Designing a minibinder against a DUF6998 protein

The target is a DUF6998 domain-containing protein from Micrococcaceae, possibly just one domain of it.

Target sequence: MTTDQAARLAMLTNHELLEMPYALLVELKRRCIIRTADLVGGVGEHLAWRMYGGVLASNGNKAYDLTDPGDRLIQVKARVASRGEGSLKIGLRSTDGFDACLVLLLDPQTLRPLMAREVSQEGVLGMKARKRSLFISDFRAAGIDVLDRASYAWEAVGRDG

The starting design has 82 residues: QLKKALEIAQAFFIILTQKDDDDDDDDDVDEEALFIKKQKLFRKFAKLLLKGKFKKARKLLRKKYGDKLTFIYDMIDEAESQ

The two are predicted to dock like this:
Amino acid sequence: MTTDQAARLAMLTNHELLEMPYALLVELKRRCIIRTADLVGGVGEHLAWRMYGGVLASNGNKAYDLTDPGDRLIQVKARVASRGEGSLKIGLRSTDGFDACLVLLLDPQTLRPLMAREVSQEGVLGMKARKRSLFISDFRAAGIDVLDRASYAWEAVGRDG
Amino acid sequence: QLKKALEIAQAFFIILTQKDDDDDDDDDVDEEALFIKKQKLFRKFAKLLLKGKFKKARKLLRKKYGDKLTFIYDMIDEAESQ
Repeated sequence: MTTDQAARLAMLTNHELLEMPYALLVELKRRCIIRTADLVGGVGEHLAWRMYGGVLASNGNKAYDLTDPGDRLIQVKARVASRGEGSLKIGLRSTDGFDACLVLLLDPQTLRPLMAREVSQEGVLGMKARKRSLFISDFRAAGIDVLDRASYAWEAVGRDG
Repeated sequence: QLKKALEIAQAFFIILTQKDDDDDDDDDVDEEALFIKKQKLFRKFAKLLLKGKFKKARKLLRKKYGDKLTFIYDMIDEAESQ
């Protein structure tokens, strides 16, 4: 948190501060940054859309989140760094519905990407053949490192505001 | 230490909106009802922080989350050490 942000927040009453999280979600929805109350998942999908282009899938689609301009089906999984990477599970119920998976680790204070990995469907299947459960730590050396692209997308969100 | 309390509350809010491992199977979960429960917990936690009751705030979260929120507990510990 910057000094300017702290000063602005300090001018609010306790009730205004307690109401602000809901107001934040409402405003982010209005800006089309997120589409549901799932802030982290919504930001992840938005960053993926800025990284790849294309069209976001409907909210009910469990198989993928994005169709890129080359017609690849992209599943997006985002977690915040709330605990050790070996204990941050990535839930992948089905791998049949996507061509690639984008895995994001986001900063819990800023939502800036800390890790971003694009893993093909084949890559994910290979990982699941070796382990029953997959965690953020499993993706550190998997697939293609796309952190620079994710970081650029995150900076672009800030400029558009 | 208003700045520290606000930083911790903001980080917790971001973490709180994330689906947990236990919530991955959401066939029976009403997302709006879950959000209301999470908002209620956030307000309770944030109130304790704004009153400087960091030990109570930690206890509240440890009761619900155990060791899943080490980032938040570390922030609280830093704030208390000052």

Binder helices 1 and 3 cover a hydrophobic patch around target L17, L18, P21 and L25. Binder Q18 hydrogen-bonds to a target strand, nearby aspartates pair with basic side chains, and helix 5 meets the backbone of target S82. All structures and binding changes here are computed, not measured.

1. What do E7L, Q18M and R43H do to the starting design? Result: They are predicted to impair binding greatly, and the model cannot place the variant reliably. Methionine cannot reproduce binder Q18's hydrogen bonds to target R79 and the V80 backbone, a possible cause, though three substitutions come together.

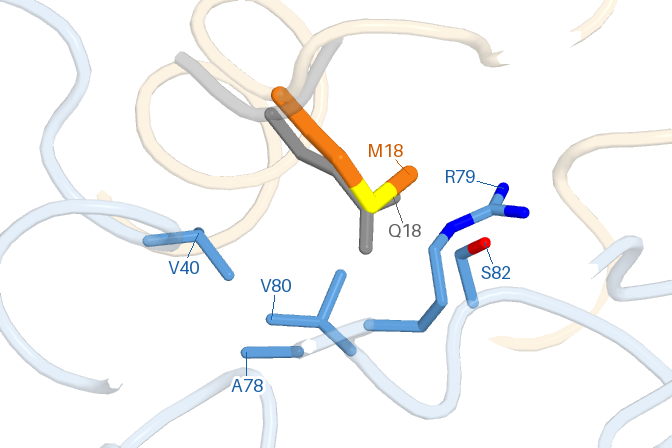
Q18M near target R79 and V80, with the old side chain gray, the new one orange and target residues blue. In every panel, a dashed line is a polar contact in that particular model; the text counts only contacts that most of the models share.

2. What about Q10M and A11T, in helix 1? Result: Predicted binding improves, and both are kept. The original residues only graze the target, whereas methionine packs against target M20 and threonine against P108 and Q109. Fuller packing probably explains the gain.

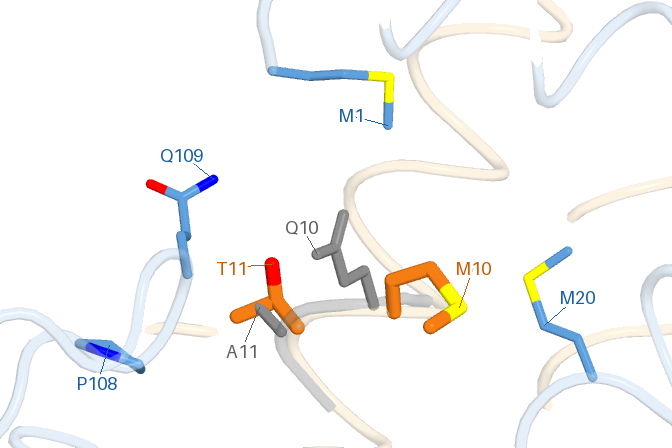
A11T and Q10M with target M1, M20, P108 and Q109.

3. How do I14V, D27E, I36E and Q39M fare? Result: Together they are predicted to improve binding, and all are carried forward. Valine keeps only target P108 among isoleucine's partners. Binder E27 forms a salt bridge with target K62, where aspartate paired with R93, while positions 36 and 39 make little contact here. No single cause stands out.

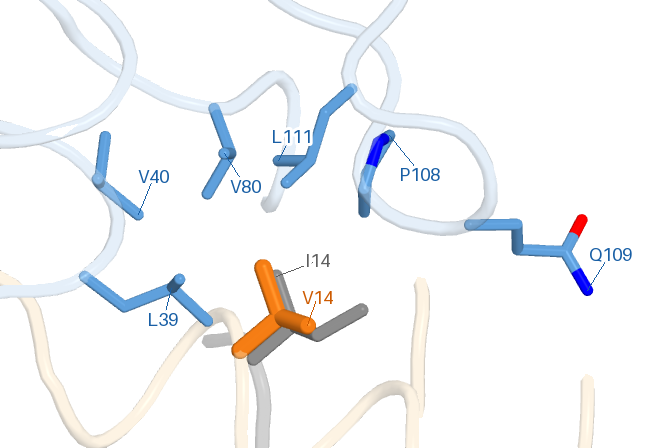
I14V beside target P108, Q109 and L111.

4. What follows from D25G and M75P? Result: The pair is predicted to impair binding severely and is dropped. Glycine gives up packing on target R93, and proline loses a faint contact with target Q109. Both residues tend to destabilize helices, which may matter more than those contacts.

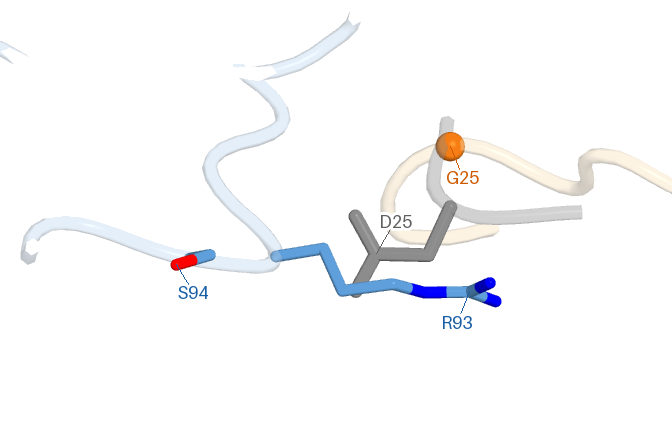
D25G near target R93 and S94.

5. What happens with I15E, T17N, D21Y and T70F? Result: Predicted binding is greatly impaired. Binder position 15 trades packing on target V80, S82 and P108 for polar bonds to S82 and R83. Binder Y21 loses the salt bridge to target R79, and F70 the backbone bond to target S82. Asparagine's new backbone bond to target V40 apparently cannot compensate.

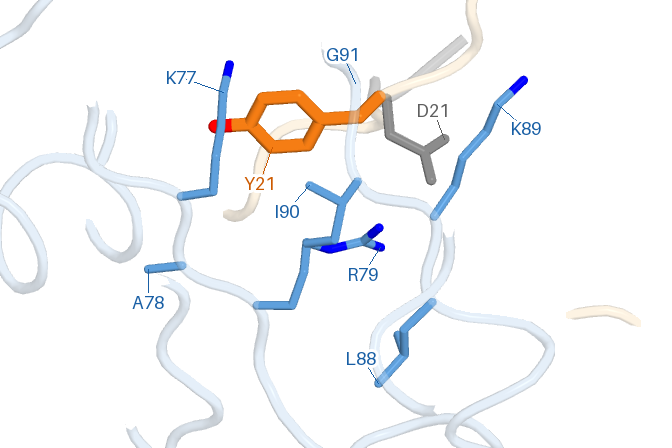
D21Y among target K77, R79 and G91.

6. How does the design respond to V14F and M75Q? Result: A large impairment of binding is predicted. Phenylalanine contacts target L39 and L111 instead of P108, and binder I15 also loses target P108. Position 75 still only brushes target Q109, so the bulky ring may be pushing helix 1 out of place.

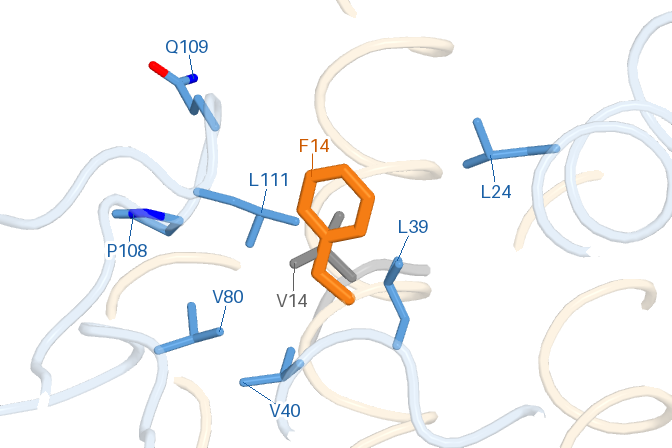
V14F among target L39, P108 and L111.

7. What is the effect of L6E, Q18D and F71Y? Result: This variant is predicted to improve binding and becomes the best design so far. Binder D18 keeps the bond to the target V80 backbone and forms a salt bridge with R79. Tyrosine retains phenylalanine's contacts and adds a hydrogen bond to target Q109, while glutamate packs on target L9 and L17 as leucine did. The added polar pairings may both contribute.

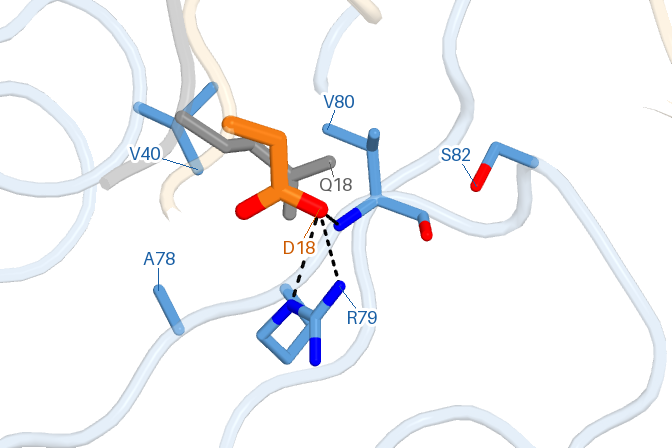
Q18D facing target V40, R79 and V80.

8. Where do E6V, D18Q and L69Y lead? Result: Predicted binding is about unchanged, so the best design so far stands. The salt bridge to target R79 becomes a hydrogen bond, valine swaps target L17 for M1, and tyrosine makes no lasting contact. New contacts from binder L2 and K3 may offset the losses.

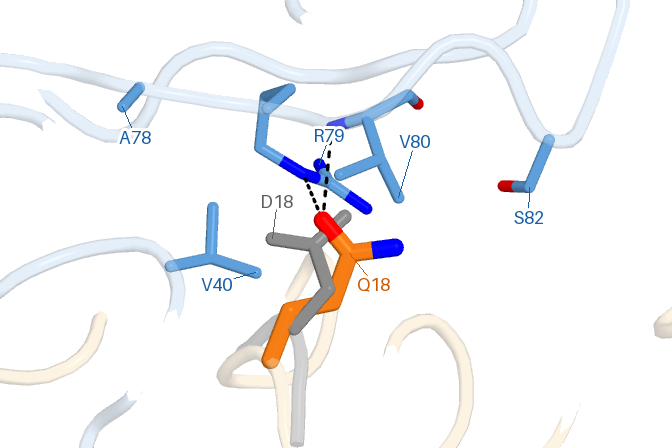
D18Q beside target R79 and V80.

9. What comes of K3L, D24E and Y71V? Result: Little changes in predicted binding, and none is kept. Valine loses target P108 and Q109 but preserves the backbone bond to S82, while positions 3 and 24 hardly engage the target. The ring at binder position 71 seems dispensable here.

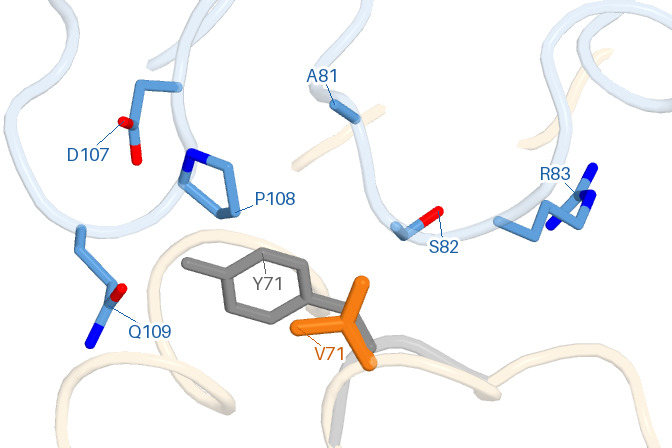
Y71V near target S82, P108 and Q109.

10. What if D18Q is paired with F42Y? Result: The combination is predicted to impair binding. Tyrosine keeps the packing on target L18 and P21 and adds a bond to the L17 backbone. Glutamine hydrogen-bonds to target R79 and S82, but the R79 salt bridge disappears, as does that between binder D20 and target R83. Weaker charge pairing may contribute, although variant 8 tolerates D18Q.

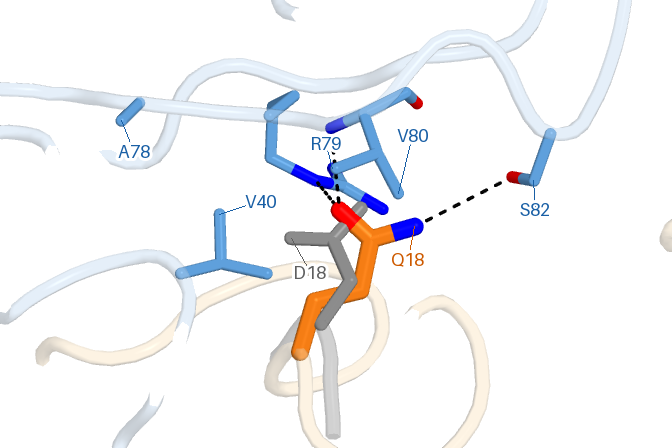
D18Q with target R79, V80 and S82.

11. And E6L, D18Q and Y71I together? Result: Here predicted binding is severely impaired. Leucine retains target L9 and L17, but isoleucine loses target Q109. Glutamine gives up both the salt bridge to target R79 and, unlike in variants 8 and 10, the V80 backbone bond, which may explain the larger drop.

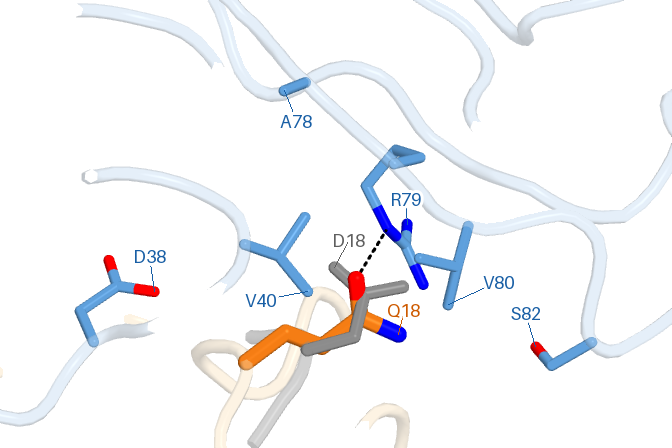
D18Q near target V40, R79 and V80.

12. How do K3L and F42Y behave as a pair? Result: They leave predicted binding essentially level and are not adopted. Leucine packs on target A10, and tyrosine again bonds to the target L17 backbone. This suggests that F42Y is tolerated and that D18Q is the likelier liability in variant 10.

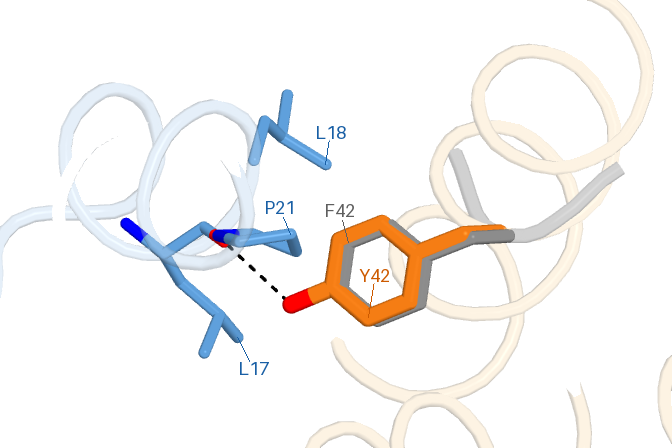
F42Y against target L17, L18 and P21.

13. What do E7K, V14I, Y71I and I76L bring? Result: The set is predicted to impair binding sharply. Lysine loses target M1, I14 still packs on target P108, and L76 stays off the interface. Binder I71 loses target Q109 and the S82 backbone bond. Valine keeps that bond in variant 9, so its loss may matter.

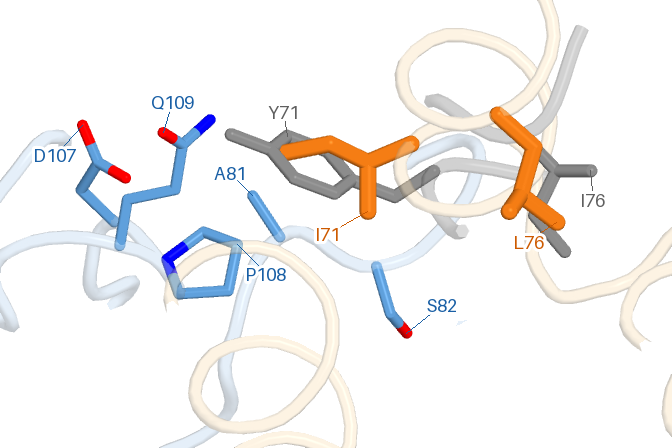
Y71I and I76L with target S82, P108 and Q109.

14. What about E6L, E7K and K68Y? Result: No real shift in binding is predicted, and they are set aside. Leucine keeps target L9 and L17, and tyrosine keeps target R83. Lysine largely withdraws from target M1 and Q109, while binder L2 and K3 gain contacts. This edge appears adaptable.

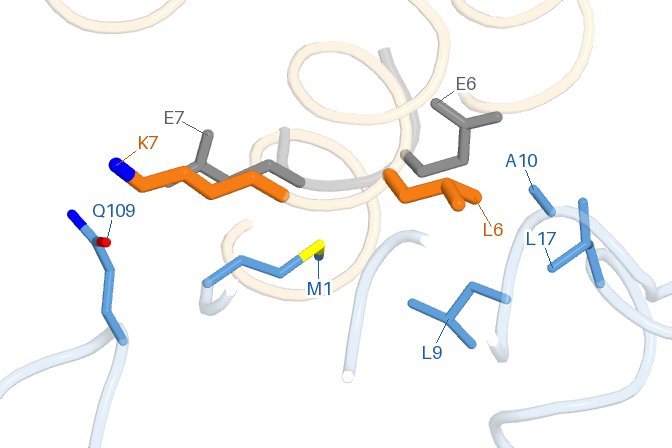
E6L and E7K near target M1, L9, L17 and Q109.

15. What happens with E6Q, D21Y, D25Y and M75Y? Result: Predicted binding holds about steady, so none is retained. Binder Y21 still packs on target K89 and G91, but Y25 loses target R93, and T70 its backbone bond to target S82. New hydrogen bonds, from binder Q6 to the target L9 and A10 backbone and from Y75 to target Q109, may balance this.

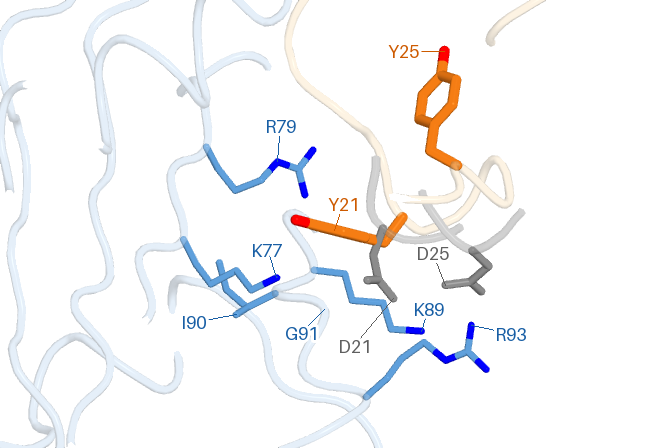
D21Y and D25Y near target K89, G91 and R93.

The best design overall is variant 7, which includes the substitutions from variants 2 and 3 and is predicted to bind far better than the start.

Final sequence: QLKKAEEIAMTFFVILTDKDDDDDDDEDVDEEALFEKKMKLFRKFAKLLLKGKFKKARKLLRKKYGDKLTYIYDMIDEAESQ

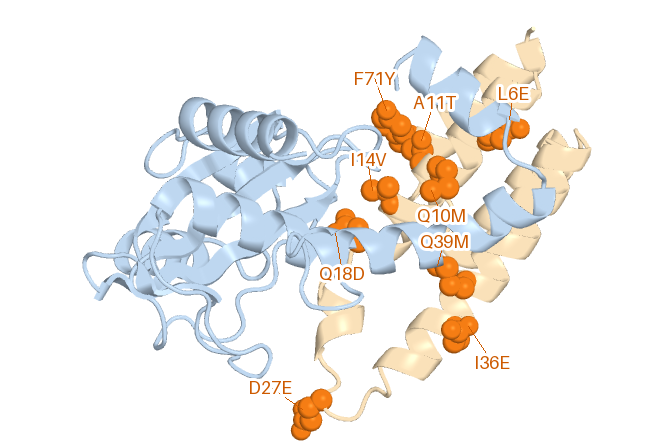
The final complex, target pale blue and binder pale orange, with side chains that differ from the start as orange spheres.

The predictions favor hydrophobic cover for the target's L17 to L25 surface, supplied by binder M10, F13, F35, M39, F42 and L50. Against target P108 they favor modest side chains: binder T11, V14 and I15. Aspartate suits binder position 18, pairing with target R79 and bonding to the V80 backbone, while nearby acids meet target R83, K89 and R93. Binder positions 70 and 71 bond to the target S82 backbone, and Y71 also reaches target Q109. Binder position 6 accepts varied side chains.

The predictions discourage a bulky ring at binder position 14, charge at 15, methionine at 18, isoleucine at 71, and glycine or proline within the helices. Each appears only alongside other substitutions, so these cautions remain inferences.